# A helical minibinder against an RrF2 family transcriptional regulator

A phenylalanine on one of the target's helices lies at the centre of this site, with aliphatic side chains around it and charged ones toward the rim. The target is an RrF2 family transcriptional regulator from Micrococcaceae, and the starting binder laid two helices across it. Every structure and binding outcome here comes from computation rather than experiment.

Target sequence: MRIRAFDDLVLRVLMVLNSQNSDTQITTQALAERVATPYNHVSKAITSLRKLGLVDARRGRNGGVRLTEAGQSATVGAVLRALDDREDVPDCRSAKGDCALLPACGLRSALHCAREAFYQELDGVLIR

Starting binder, 63 residues: SDDVEDLKDFLFKFFDSFVKMFRKLAKNGGGNNKRFKDFAKRLWKIAEKAFKKVLKYLRKFFS

Computed backbone of the complex, before any changes:
């Protein structure tokens, strides 16, 4: 488990979008300037956020980016979990909150449970 | 053992990557450093609790 530069960029983009009125759109170029990050990286972050349902993005000269309702209530835990592209999931089925098999868990299952417990604590942190 | 060293490396990389994220959020997140500093402070307080839970799951592997 590692927090990547892309994860940090996504959180910063959401912070900027949350400072806008809900009816206001901001261009990808303006976002890139606000987060001091090259356009192509910010464009990829917007694509990821759109796929997650957290932003709406319109094309064209008068297009822009705005938060959806889900984006307005997004949390750090939910976003980091969604961006964690690990498909190799251990068989620890009781990873809600505390792992029910904690005394018997092997190292790989324990790492999976620890990762989920970390995200669950961050589920209470709004990105605003 | 190799498992203990792997666990230490995991914890170091995890913690280090979070500190780097925290510094970026606190330093420059756009035009309003107050909002980003407040967000970073809230995130850090909860992250301390979250790190303790991570250690809870991994404690039995430390010798």

A script chose the substitutions, making each step on the running best, which was initially the starting binder. Substituted residues always belong to the binder.

## Step 1

Phe39 to Tyr, Leu58 to Ile and Phe61 to Tyr altered the second helix. Phe39 had rested on the target's Met15, Val76 and Ile127, Leu58 on its Ala110, Leu111 and Ala114, and Phe61 on its Gly106, Leu107 and Ala110. In this variant, the predicted interaction was greatly weakened. No reliable pose emerged. Burying a hydroxyl or putting a β-branched residue in the helix could be costly, but the effects were inseparable.

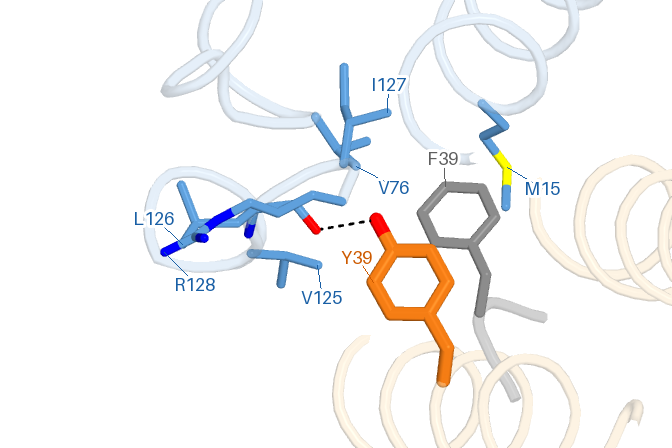
Phe39 to Tyr, with the old side chain gray, the new one orange, and target residues including Met15, Val76 and Ile127 blue. The close-ups each come from a single predicted structure, whose polar contacts are dashed; the text goes by what most predictions agree on, which may be fewer bonds.

## Step 2

Asn28 to Glu changed a loop residue that had grazed the target's Arg12. Modelled binding stayed about level, and the substitution was not kept. Glu28 formed a salt bridge with that arginine, perhaps repaying little more than the cost of desolvating the charges.

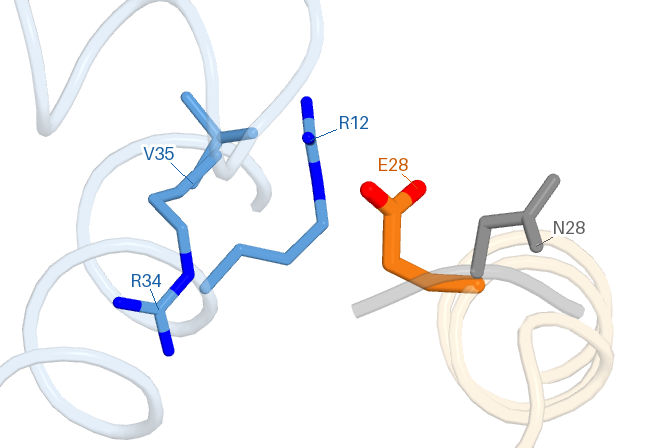
Asn28 to Glu, with the target's Arg12, Arg34 and Val35.

## Step 3

Phe51 to Tyr added a hydroxyl to a ring that only brushed Phe118, the target's central phenylalanine. It was a large setback for predicted binding. Tyr51 remained marginal, but contacts shifted along both helices, and the binder's Leu58 lost the target's Leu111. The hydroxyl may have disturbed the binder's own packing.

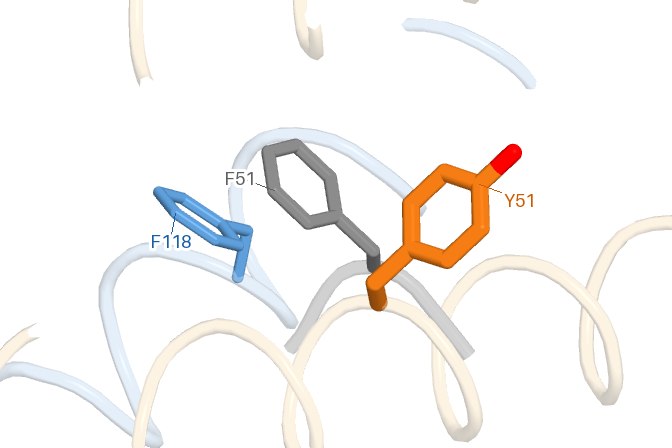
Phe51 to Tyr, with the target's Phe118.

## Step 4

Leu7 to Glu, Phe18 to Trp and Asn28 to Tyr came together. Leu7 had skimmed the target's Leu107 and Leu111, Phe18 had lain against its Ile3 and Phe118, and Asn28 had grazed its Arg12. Predicted affinity sank below the running best. Trp18 additionally reached the target's Leu80 and Leu122, and Tyr28 met its Arg12 and Ala36, while Glu7 made no lasting contact. Crowding by the indole or a charge beside the target's leucines might have outweighed the added packing.

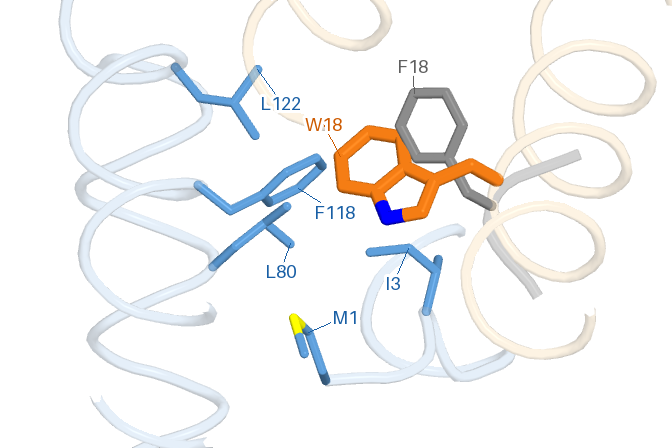
Phe18 to Trp, with the target's Ile3, Leu80, Phe118 and Leu122.

## Step 5

Phe18 to Leu, alone, removed the ring lying against the target's Ile3 and Phe118. The computed interaction was strengthened, and this variant became the running best. Leu18 kept both partners, and the binder's Asn28 gained a hydrogen bond to the backbone of the target's Arg34. A smaller side chain probably let the binder settle more comfortably.

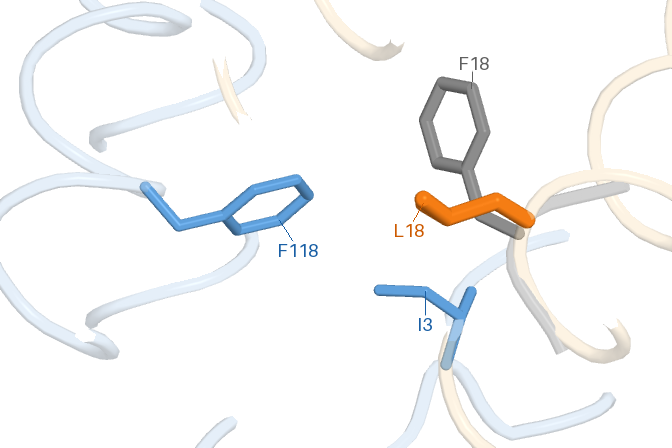
Phe18 to Leu, with the target's Ile3 and Phe118.

## Step 6

With Leu18 carried forward, Ala50 to Ile enlarged a residue facing the target's Phe118 and Glu121. Predicted binding dropped sharply. Ile50 also reached the target's Leu122, but the binder's Asn28 lost its hydrogen bonds to the target's Arg12 and Arg34. The extra bulk may have levered the binder out of position.

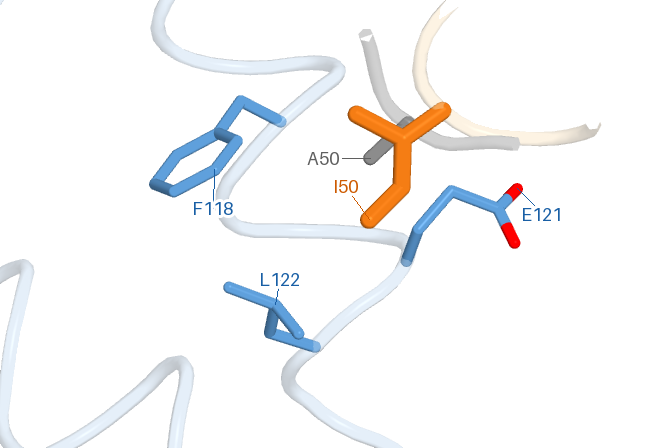
Ala50 to Ile, with the target's Phe118, Glu121 and Leu122.

## Step 7

This step combined Phe14 to Arg, Lys20 to Arg and Phe61 to His. Phe14 had covered the target's Met1, Ile3 and Phe118, and Phe61 its Gly106, Leu107 and Ala110, while Lys20 had no regular partner. The set was a severe setback for modelled binding. The binder could not be placed with confidence. A charge on the central hydrophobic patch is a plausible cause, though it was not isolated.

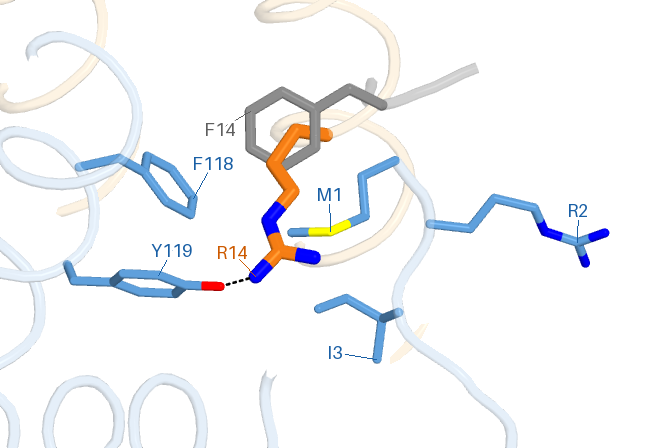
Phe14 to Arg, with the target's Met1, Ile3 and Phe118.

## Step 8

Leu11 to Val and Asn33 to Glu, both at positions lacking stable target contacts, accompanied Phe39 to Leu over the target's Met15, Val76 and Ile127. Expected affinity sank far below the running best. The pose was uncertain, so a loss of interface packing could not be distinguished from a disturbance within the binder.

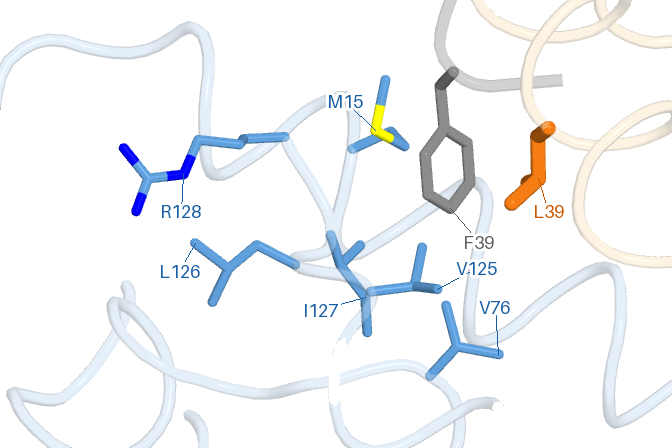
Phe39 to Leu, overlaid on the earlier pose, with the target's Met15, Val76 and Ile127.

## Step 9

Leu25 to His, Asn28 to Ala and Ala50 to Glu followed. Leu25 had leaned on the target's Arg12, Asn28 had hydrogen-bonded to its Arg12 and Arg34, and Ala50 had faced its Phe118 and Glu121. The predicted interaction was much weakened. No dependable complex resulted. Glu50 would bring bulk and like charge against that target glutamate, although the other substitutions may also have hurt.

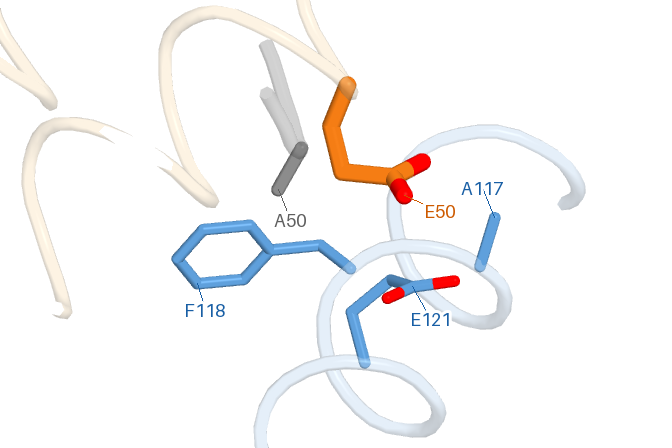
Ala50 to Glu, with the target's Ala117, Phe118 and Glu121.

## Step 10

Asn33 to Glu was tried alone, at a loop position with no persistent target partner. Computed binding fell steeply. Glu33 found no partner either, but the binder's Asn28 lost its hold on the target's Arg12 and Arg34. Asparagine readily adopts unusual backbone angles, so Asn33 may have shaped the loop that presented Asn28.

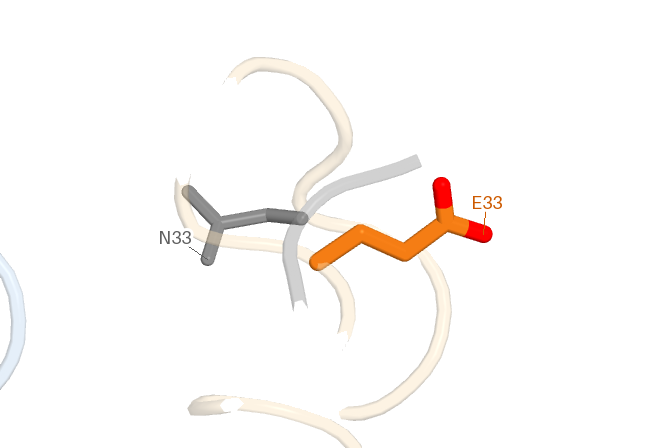
Asn33 to Glu, with no target residue near enough to draw.

## Step 11

Phe14 to Arg and Phe61 to His returned, now with Arg35 to Gly. The rings had covered the patches around the target's Phe118 and Leu107, while Arg35 had touched its Ser19 and hydrogen-bonded to its Met15 backbone. The combination was a major setback for predicted binding. No convincing pose was found. The substitutions shared with step 7 are suspects, and glycine could also have loosened the helix.

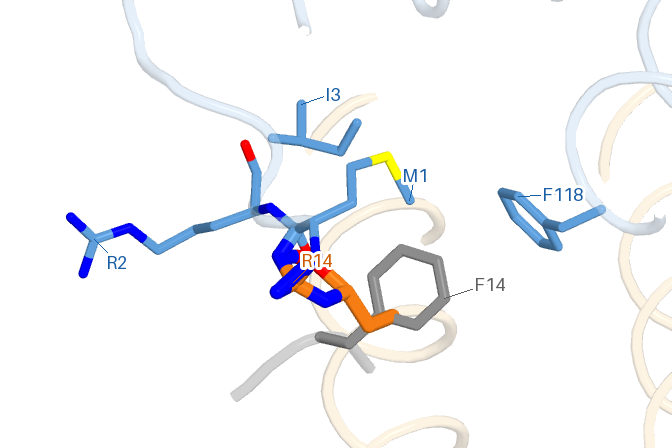
Phe14 to Arg, with the target's Met1, Arg2, Ile3 and Phe118.

## Step 12

Lys24 to Ser shortened a side chain lying against the target's Asp8. Predicted affinity stayed roughly level with the running best, which was retained. Ser24 hydrogen-bonded to the target's Asp8 and Arg12, probably an even trade for the lysine's contact and for bonds to water.

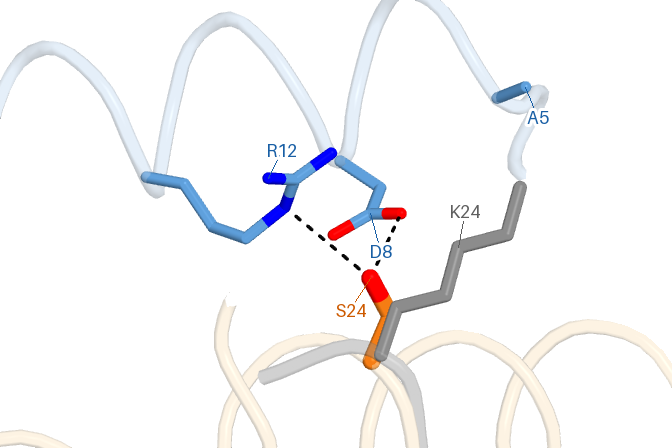
Lys24 to Ser, with the target's Ala5, Asp8 and Arg12.

## Step 13

Lys24 to Asn, Leu25 to Phe and Ala50 to Met changed residues touching, respectively, the target's Asp8, its Arg12, and its Phe118 and Glu121. The modelled interaction was greatly weakened. Asn24 hydrogen-bonded to the target's Asp8, Phe25 added its Leu11 and Met15, and Met50 added its Ala117, yet the binder's Asn28 came away. The resemblance to step 6 suggests bulk at position 50, without proving it.

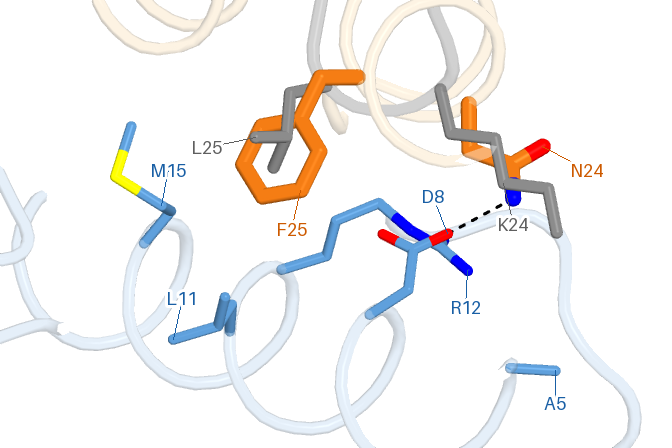
Leu25 to Phe and Lys24 to Asn, with the target's Asp8, Leu11, Arg12 and Met15.

## Step 14

Phe10 to Ile, Phe39 to Tyr and Leu43 to Val were combined. Phe10 had contacted the target's Met1 and Leu111, while Phe39 and Leu43 had converged on its Val76. Predicted binding dropped heavily. The binder's placement was unresolved. Tyr39 was shared with step 1, but the smaller, β-branched replacements could equally have left gaps.

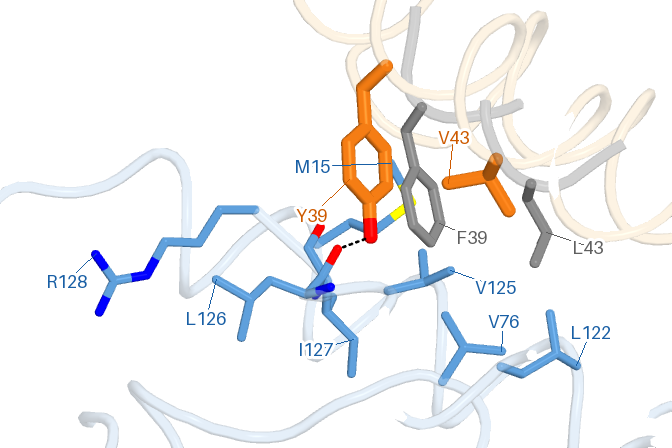
Phe39 to Tyr and Leu43 to Val, with the target's Met15, Val76, Leu122 and Ile127.

## Step 15

Lys24 to Asn and Asn28 to Ala came with Val54 to Thr. Lys24 had met the target's Asp8, Asn28 its Arg12 and Arg34, and Val54 its Ala114 and Phe118. Together they were a large setback for computed binding. Asn24 hydrogen-bonded to the aspartate, but Ala28 kept only packing against the target's Arg12, and Thr54 lost its contact with the target's Phe118. Both the missing loop bonds and a hydroxyl on a nonpolar surface may have contributed.

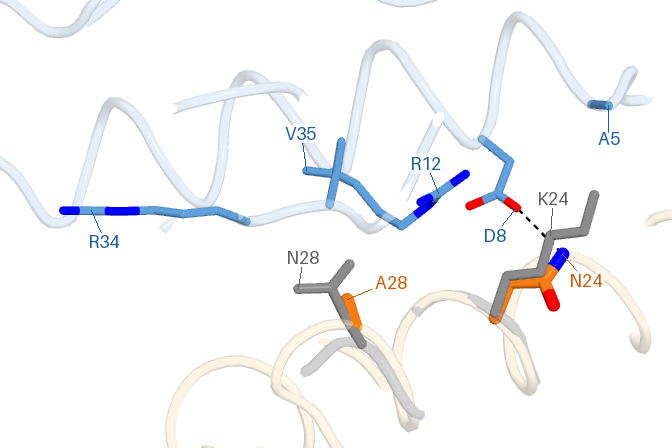
Asn28 to Ala and Lys24 to Asn, with the target's Asp8, Arg12 and Arg34.

## Step 16

Phe39 to Leu, now alone, replaced the ring spanning the target's Met15, Val76 and Ile127. Predicted affinity fell far below the running best. No trustworthy pose remained, so this substitution could by itself account for step 8. Leucine probably underfilled a pocket that may also lack room for tyrosine's hydroxyl.

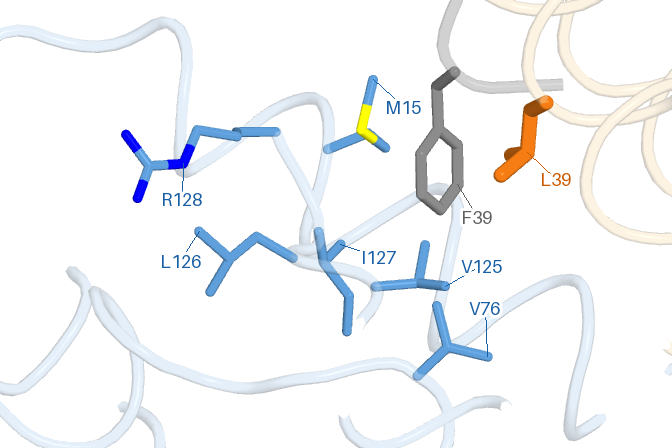
Phe39 to Leu, superposed on the earlier pose, with the target's Met15, Val76 and Ile127.

## Step 17

Phe61 to Asp replaced the ring over the target's Gly106, Leu107 and Ala110. The predicted interaction was weakened. Asp61 retained only the alanine, and the binder's Val54 slipped off the target's Phe118. A short, charged side chain presumably covered this nonpolar patch poorly.

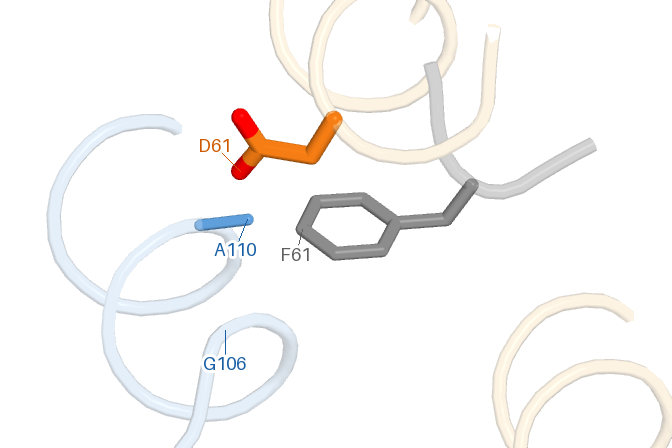
Phe61 to Asp, with the old binder laid onto the new pose beside the target's Gly106 and Ala110.

## Step 18

Phe51 to Ala removed a ring in glancing contact with the target's Phe118. Modelled binding dropped sharply. Ala51 was similarly peripheral, but the binder's Leu18 lost that phenylalanine and Asn28 lost its hydrogen bond to the target's Arg12. Taken with step 3, this suggests that Phe51 holds the binder's helices in register through a precise nonpolar fit.

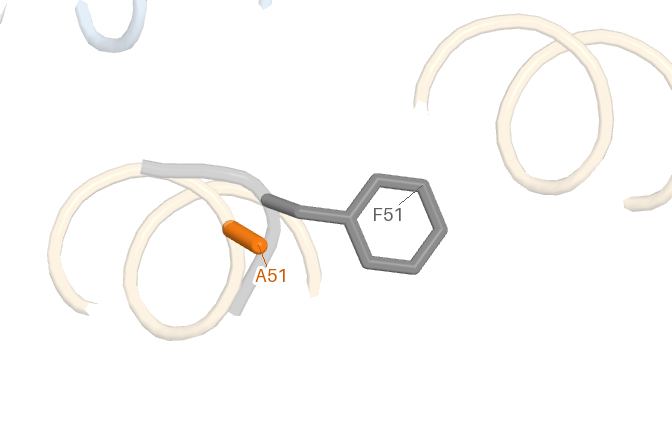
Phe51 to Ala, with no target residue close enough to show.

## Step 19

Ser17 to Asp, Lys24 to Ser and Tyr57 to Met were made together. Ser17 had hydrogen-bonded to the target's Ile3 backbone, Lys24 had touched its Asp8, and Tyr57 had lain across its Cys113, Ala114 and Ala117. The set was an improvement for predicted binding and became the running best.

Asp17 kept the backbone bond and added a salt bridge to the target's Arg2, which the binder's Lys13 now also touched despite their like charges. Ser24 bonded as in step 12, and Met57 kept the tyrosine's partners. The salt bridge is an attractive explanation, since Ser24 alone had been neutral, but neither Asp17 nor Met57 was tested separately.

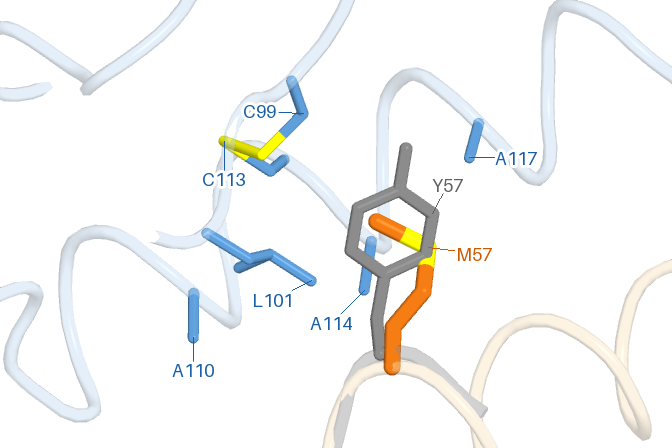
Tyr57 to Met, with the target's Cys113, Ala114 and Ala117.

## What this target wants from a binder

The best design overall came from step 19 and carried Phe18 to Leu, Ser17 to Asp, Lys24 to Ser and Tyr57 to Met. Its interface was confidently modelled, and its predicted binding was far better than the starting binder's.

Final binder: SDDVEDLKDFLFKFFDDLVKMFRSLAKNGGGNNKRFKDFAKRLWKIAEKAFKKVLKMLRKFFS

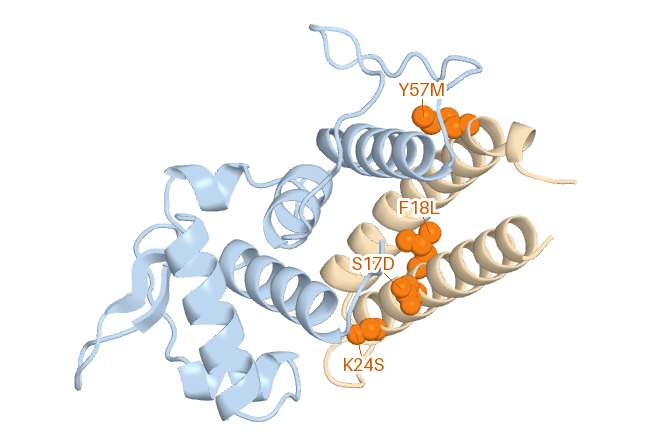
The whole final complex, with the target pale blue, the binder pale orange, and side chains that differ from the start as orange spheres.

The predictions favor a closely fitted hydrophobic cover over the target's Phe118, supplied by the binder's Phe14, Leu18, Ala50 and Val54. Leucine did better than phenylalanine at position 18, and every variant enlarging Ala50 fared much worse. On the flanks, they favor phenylalanine at binder position 39, against the target's Met15, Val76 and Ile127, and nonpolar side chains at 57, 58 and 61 along the target helix bearing Ala110 and Ala114.

At the rim, the best model paired the binder's Asp17 with the target's Arg2, Lys49 and Lys53 with its Glu121, and Asn28 with its Arg12 and Arg34 backbone, though their individual worth was not established. The predictions also favor keeping the binder's Phe51 and Asn33, which seem to support the interface indirectly. They argue against placing charge on the nonpolar patches, shrinking Phe39, or adding bulk near the centre simply to reach more of the target.